Nanobody mutations at a helical face of the YafQ toxin

The nanobody covers a mostly helical surface of its target, a bacterial YafQ family toxin from a type II toxin-antitoxin system. Leucines, a valine and a tyrosine form a hydrophobic patch there, bordered by acidic side chains, a polar loop and strand residues.

Target sequence: MRKVKSGSQFRKDLKRYKNDTTKLEKLYDIVGFLERCEDIPKEFKPHMLSGNYAGHMECHVENDFLLIWIDDEVVKLVRLGSHSELFGKKKKR

Starting nanobody: EVQLVESGGGVVQPGGSLRLSCAASGFVFEISYMEWVRQAPGKGPEWVSSISGNSGKILYADSVKGRFTISRDNSKNTLYLQMNSLRPEDTALYYCARGIPRRRRGGILGIDYSSQGTLVTVSS

Structure prediction before any mutation:
């Protein structure tokens, strides 16, 4: 297992969803895979980002509910939210 | 590096109350499903209660429903169990654990947890 840390912006992002139990349970499942060094299931579409987020990973916890993290010996959770919340406009892949 | 440290156990008469605390560190507590589990002498582990990260989903074993209340304070990384109307059959070593979502009876992720537990003894 590896350590998982949350960044300050991730914690701010999380507050927007604190009352959405379903989203938080799905998020916890994904973070569990990362902590156990297991592959995130393909249906969550895990992939590496480019541009301003080069070196960061992303997956779709739901179709428009995204998790961004740095995938290192310590996993750092960076951002959480919708496409518009994270990128301001629709994100190109 | 996950650490869970229980406290608040002790000896109490039937009908009495105790409040257990569990201090957590080394993981993202506020999204984690947390659980209380107990083990009575000569018995296997028994799931007691679960609480989701936002406290929006709370479950109890039938044996404690109405008497025990699980809660958490995410700003202090602390899980609680308020135990009222205690009975001799509640005597056990109580552990907090990090659970797997959607498991009603507890699926202790990190059951590899070296926590010592806190002993609750209910007797006259």
């Amino acid at each position: 297992m590896r350590k998982v840390k949350s960044g300050s912006q991730f914690r701010k992002d999380l507050k927007r969803y604190k009352n959405d139990t379903t989203k938080l349970e799905k998020l916890y499942d994904i973070v569990g895979f990362l902590e156990r060094c297991e592959d995130i299931p393909k249906e969550f579409k895990p992939h590496m980002l480019s541009g301003n987020y080069a070196g960061h990973m992303e997956c779709h916890v739901e179709n428009d509910f995204l998790l961004i993290w740095i995938d290192d010996e310590v996993v750092k959770l960076v951002r959480l939210g919708s496409h518009s919340e994270l990128f301001g406009k629709k994100k190109k892949r | 590096e996950v650490q869970l440290v229980e406290s608040g156990g002790g000896v109490v008469q039937p009908g009495g109350s105790l409040r257990l605390s569990c201090a957590a560190s080394g993981f993202v507590f506020e999204i984690s499903y947390m659980e209380w589990v107990r083990q009575a002498p000569g018995k296997g582990p028994e799931w007691v209660s679960s609480i989701s990260g936002n406290s929006g989903k709370i479950l109890y074993a039938d044996s404690v429903k109405g008497r025990f209340t699980i809660s958490r304070d995410n700003s202090k990384n602390t899980l609680y169990l308020q135990m009222n109307s205690l009975r001799p059959e509640d005597t056990a070593l109580y552990y907090c654990a990090r659970g797997i979502p959607r498991r009603r009876r507890g699926g202790i992720l990190g059951i590899d947890y070296s926590s010592q537990g806190t002993l609750v003894t209910v007797s006259s």

All structures here are computed, and every effect on binding is an estimate that no experiment has checked. Numbering runs sequentially along each chain and follows no antibody scheme. Residues belong to the nanobody unless assigned to the target. Each mutant is compared with the template, the best design so far, which at first is the starting nanobody.

1. Ile31Gly with Ser32Thr is predicted to impair binding. In the template, Ile31 lies against target Leu14, Leu27, Tyr28 and Val31, and Ser32 meets the same tyrosine. The mutant has no reliable pose. Glycine presumably leaves the hydrophobic patch uncovered, although the threonine may also contribute.

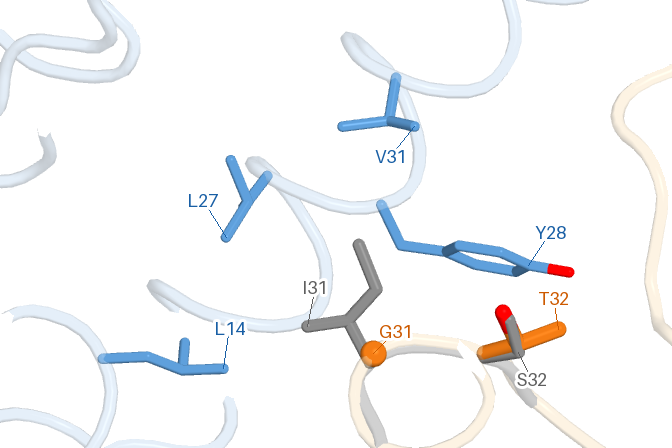
Ile31Gly and Ser32Thr are overlaid on the template pose, with old side chains in gray, new in orange, and target Leu14, Leu27, Tyr28 and Val31 in blue. Each close-up shows one of several predicted models, with close polar atoms joined by dashes; the text follows the consensus of the predictions, so the two can differ.

2. Tyr33Phe leaves predicted binding about the same. Either ring rests on target Tyr28, suggesting that the hydroxyl of Tyr33 adds little. The template keeps tyrosine.

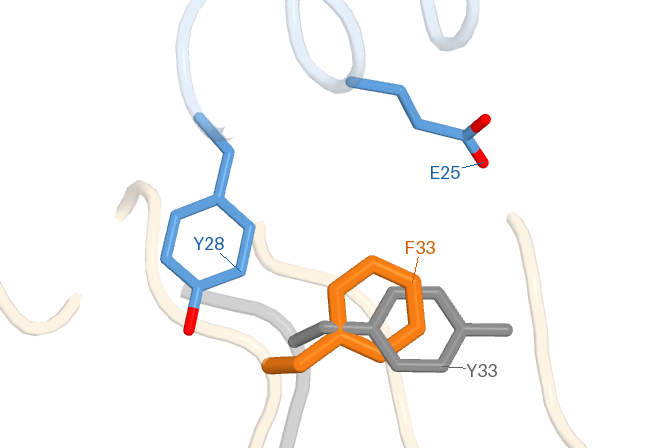
Tyr33Phe is shown with target Glu25 and Tyr28.

3. With Glu30Asp and Ile31Val, predicted binding is weaker. Glu30 originally touches target Leu14, part of the patch that Ile31 covers. Each side chain loses one carbon, so reduced reach is a plausible cause, but the mutant cannot be placed with confidence and the pair does not separate the two effects.

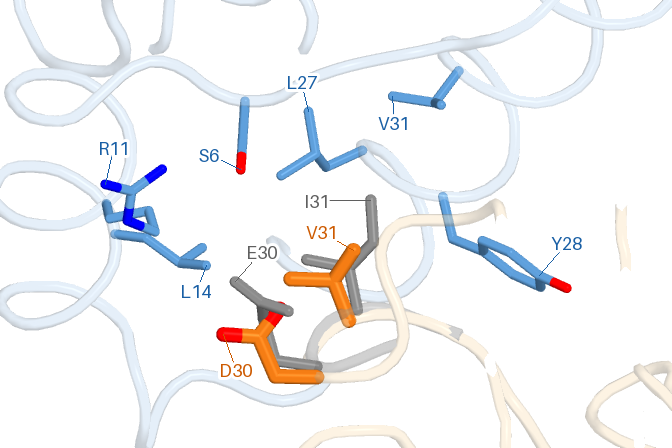
Glu30Asp and Ile31Val are overlaid on the template pose near target Leu14, Leu27, Tyr28 and Val31.

4. Asn54Lys is predicted to impair binding. Asn54 hydrogen-bonds to target Thr21 and the backbone of target Lys18, and leans on target Leu24. No dependable pose emerges for the mutant. A positive charge may be poorly suited to a site beside target Lys18.

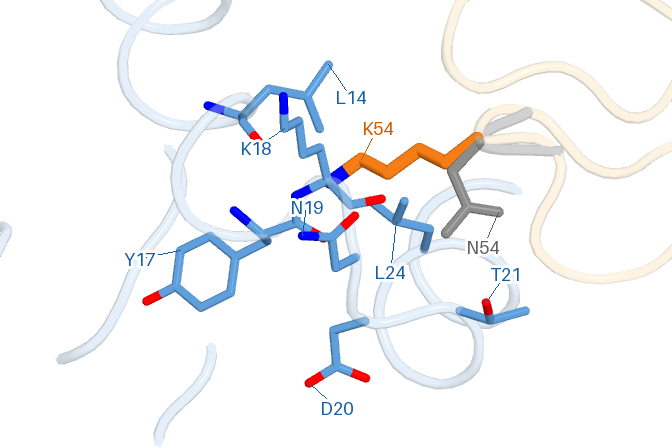
Asn54Lys is overlaid on the template pose near target Lys18, Thr21 and Leu24.

5. Ser32Asp plus Asn54Trp gives weaker predicted binding. The mutant's contacts are uncertain. Aspartate would put a charge where serine meets target Tyr28, while tryptophan may be too large for the place Asn54 holds by target Thr21 and Leu24. Either could be responsible.

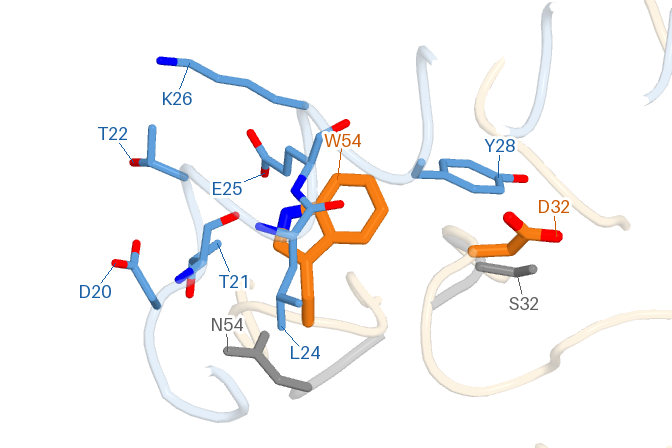
Ser32Asp and Asn54Trp are overlaid on the template pose near target Thr21, Leu24, Glu25 and Tyr28.

6. Ser32Ala with Tyr33Leu is predicted to improve binding. Both positions stay against target Tyr28, and Pro101 gains a contact with target Asp29. Smaller, nonpolar side chains may let the nanobody settle more closely around the tyrosine, though neither mutation can be credited alone. Both enter the template.

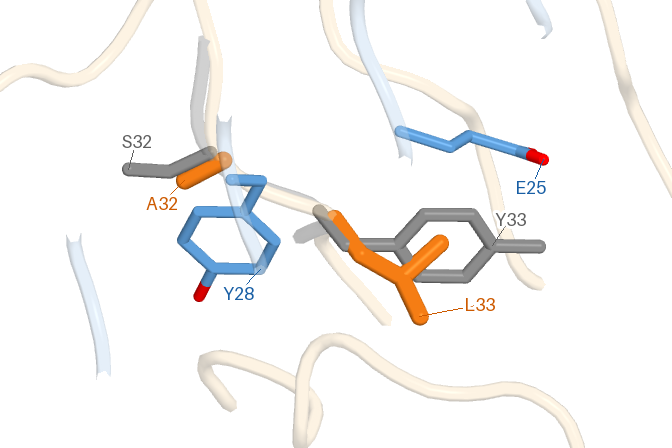
Ser32Ala and Tyr33Leu appear with target Glu25 and Tyr28.

7. With Ala32Ile and Gly99Pro, predicted binding is much weaker. In the template, Ala32 touches target Tyr28 and the Gly99 backbone hydrogen-bonds to it, whereas the mutant has no trustworthy pose. Isoleucine may crowd the ring, and proline, which restricts the backbone and lacks an amide hydrogen, may disrupt the bond.

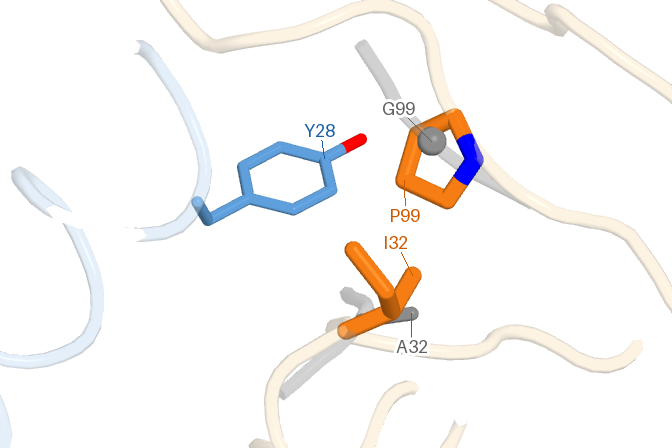
Ala32Ile and Gly99Pro are shown beside target Tyr28.

8. Gly56Lys makes no appreciable difference to predicted binding. Glycine only grazes target Thr21, while lysine reaches target Asn19. This contact with the polar loop seems to add little, and Gly56 stays.

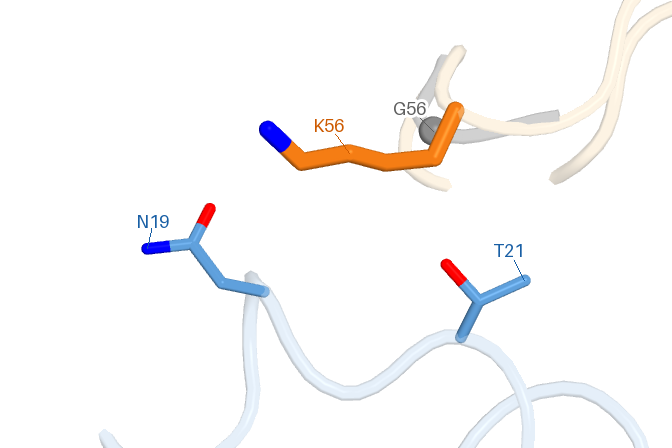
Gly56Lys is shown with target Asn19 and Thr21.

9. Gly56Tyr together with Lys57Asn is predicted to impair binding. Tyr56 lies against target Asn19 and hydrogen-bonds to it. Asn57 hydrogen-bonds to target Glu25, which Lys57 only brushes in the template, but Asn54 loses its packing against target Thr21. That loss, or the removal of a positive charge near the glutamate, may outweigh the new bonds.

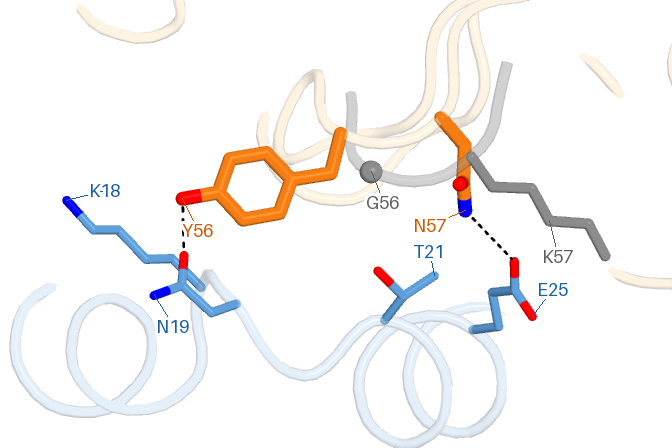
Gly56Tyr and Lys57Asn appear with target Lys18, Asn19, Thr21 and Glu25.

10. Ile31Met with Pro101Met makes predicted binding much weaker. The template holds Ile31 in the hydrophobic patch and Pro101 against target Tyr28 and Asp29, but the mutant's placement is unreliable. Methionine is also nonpolar, so the loss may reflect its flexible chain replacing a branched side chain, a rigid ring, or both.

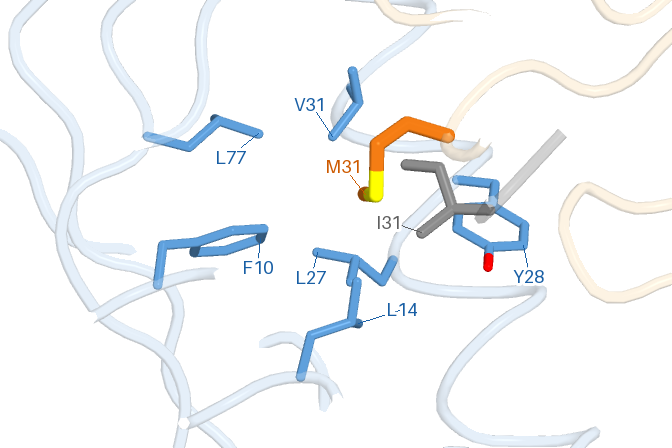
Ile31Met is shown among target Phe10, Leu14, Leu27, Tyr28, Val31 and Leu77.

11. Arg98Phe is predicted to impair binding severely. Arg98 forms a salt bridge with target Glu35, which an uncharged ring cannot replace. The mutant yields no convincing pose, and the missing charge pair is a likely reason.

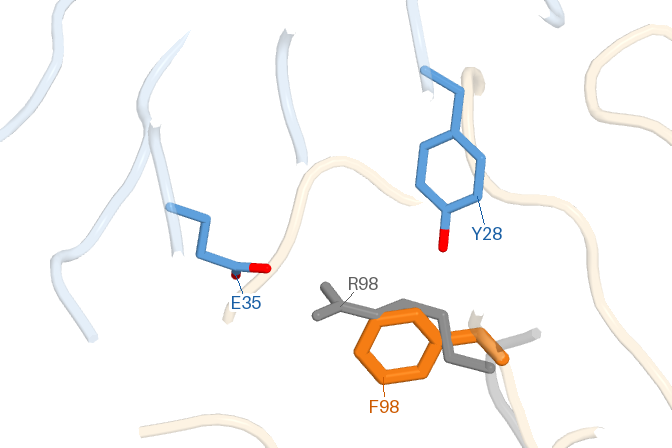
Arg98Phe is overlaid on the template pose near target Tyr28 and Glu35.

12. With Lys57Arg and Gly110Ser, predicted binding is much stronger. Lys57 pairs with target Glu25 in the starting design but hardly reaches it in the current template. Arg57 both lies against that glutamate and forms a salt bridge with it, perhaps helped by its longer reach and broad guanidinium group. Position 110 has no consistent target contact before or after, so arginine is the likelier cause, although it is not tested alone. Both mutations are carried forward.

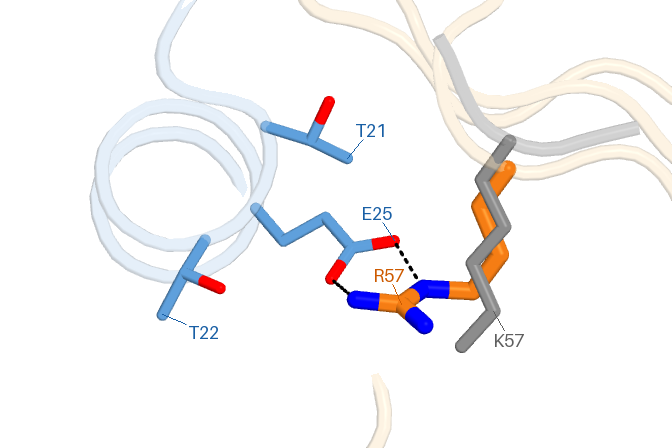
Lys57Arg is shown with target Thr21, Thr22 and Glu25.

13. Val28Ile is predicted to improve binding. Both side chains merely skim Val4, Ser6 and Leu77 on the target's strands, so the contacts do not explain the gain. Ile28 joins the template.

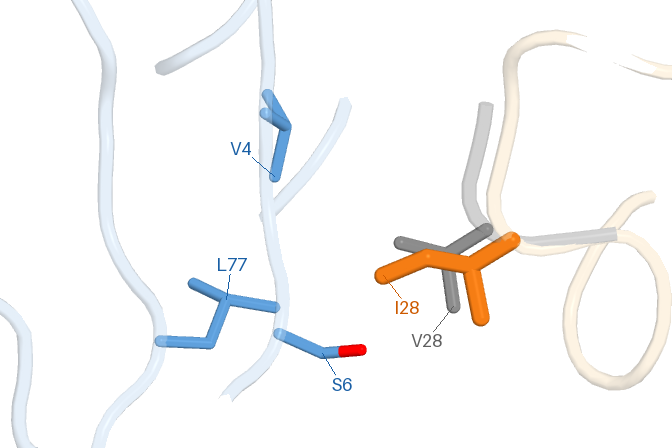
Val28Ile appears with target Val4, Ser6 and Leu77.

14. Arg103Glu plus Tyr113Leu gives weaker predicted binding. Arg103 has no regular partner on the target, but Glu103 brings a negative charge close to target Asp29. Leu113 also loses the contact that tyrosine makes with target Met1. Repulsion and lost packing could each contribute, even though Asp112 no longer sits near the like charge of target Glu35.

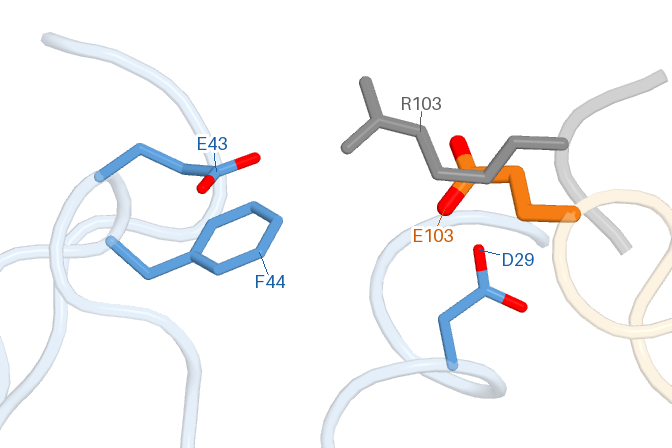
Arg103Glu is shown with target Asp29, Glu43 and Phe44.

15. Asn54Tyr leaves predicted binding essentially unchanged. The hydrogen bonds to target Lys18 and Thr21 give way to ring contacts with target Leu14, Lys18 and Leu24, and Arg57 shifts its packing from target Glu25 to Thr21. The added packing appears to offset the lost bonds. The template retains Asn54.

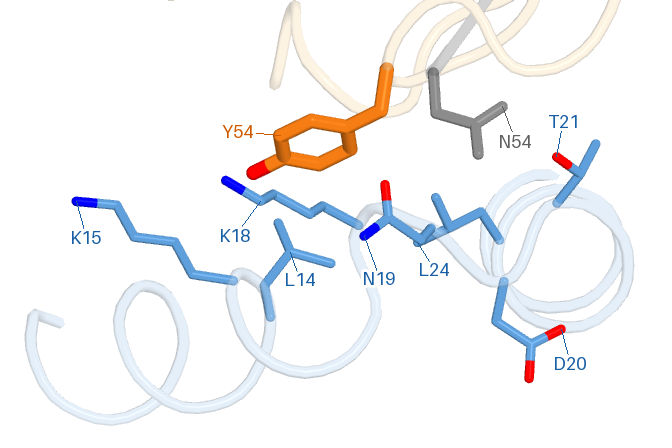
Asn54Tyr appears with target Leu14, Lys18, Thr21 and Leu24.

16. Glu30Asp is predicted to impair binding. Glutamate rests against target Leu14, which aspartate scarcely reaches. Since the charge is the same, length seems to matter here. This mutation may also account for some of the loss in mutant 3.

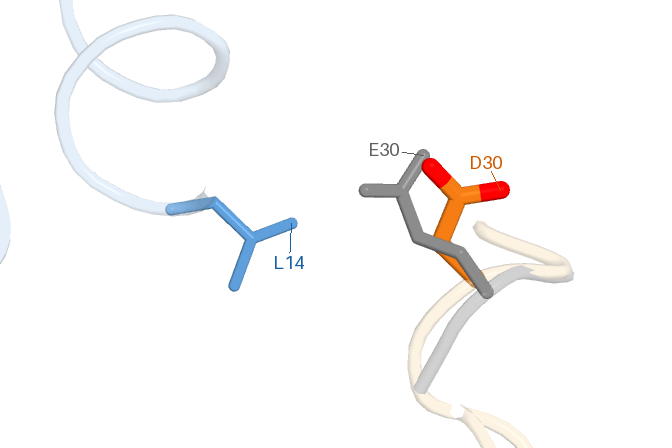
Glu30Asp is shown beside target Leu14.

17. With Leu33Glu, predicted binding is much weaker. Leucine sits against target Tyr28, and the mutant has no well-defined pose. Tyrosine, phenylalanine and leucine all make this contact, which suggests that it needs nonpolar surface and tolerates a carboxylate poorly.

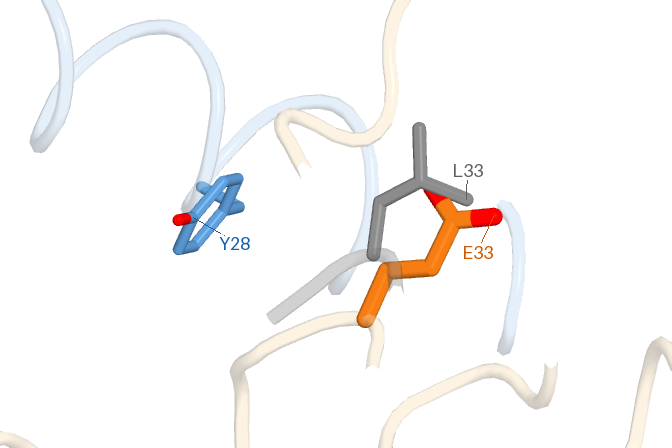
Leu33Glu is shown beside target Tyr28.

18. Ile31Trp is predicted to impair binding greatly. Isoleucine fits among target Leu14, Leu27, Tyr28 and Val31, whereas the mutant cannot be positioned reliably. The indole is probably too bulky for this space, despite being hydrophobic.

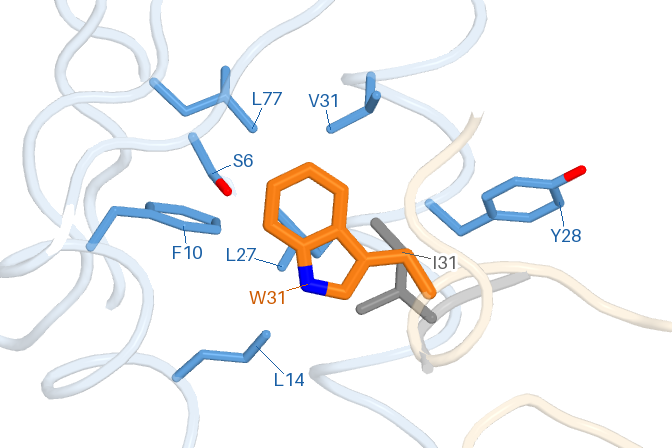
Ile31Trp is overlaid on the template pose near target Leu14, Leu27, Tyr28 and Val31.

The best design overall is mutant 13, which carries Val28Ile, Ser32Ala, Tyr33Leu, Lys57Arg and Gly110Ser. Its predicted binding is much stronger than that of the starting nanobody, and its interface is modeled with confidence.

Final nanobody: EVQLVESGGGVVQPGGSLRLSCAASGFIFEIALMEWVRQAPGKGPEWVSSISGNSGRILYADSVKGRFTISRDNSKNTLYLQMNSLRPEDTALYYCARGIPRRRRGGILSIDYSSQGTLVTVSS

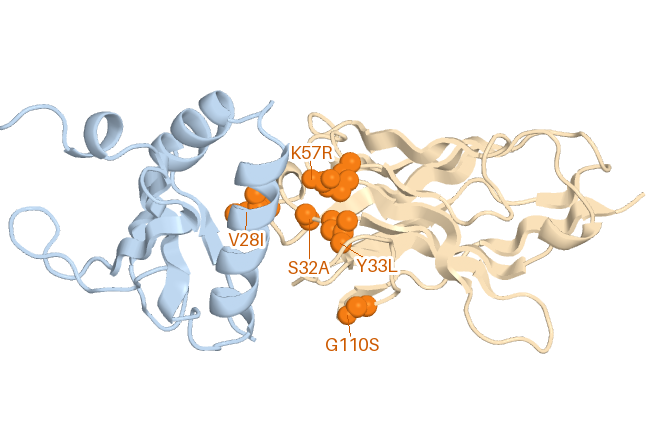
The whole final complex is shown with the target in pale blue, the nanobody in pale orange, and side chains that differ from the start as orange spheres.

On this target, the predictions favor a closely fitted nonpolar center. Ile31 covers target Leu14, Leu27, Tyr28 and Val31, and every mutant that replaces it fares worse, although only tryptophan is tested alone. Target Tyr28 is also met by a small Ala32, a hydrophobic Leu33, Pro101 and the Gly99 backbone.

Around that center, the predictions favor arginines at 57 and 98 to pair with target Glu25 and Glu35, and the length of glutamate at 30 to reach target Leu14. Isoleucine is preferred to valine at nanobody position 28, for unclear reasons. Position 54 accepts either hydrogen bonding by asparagine or packing by tyrosine, and position 56 accepts glycine or lysine.

The changes to avoid are a bulky ring at 31, an acid at 33, a shorter acid at 30, lysine at 54 and loss of the Arg98 salt bridge. Paired mutants add less certain cautions against large or acidic residues at 32, proline at 99, methionine at 101, an acid at 103 and loss of Tyr113.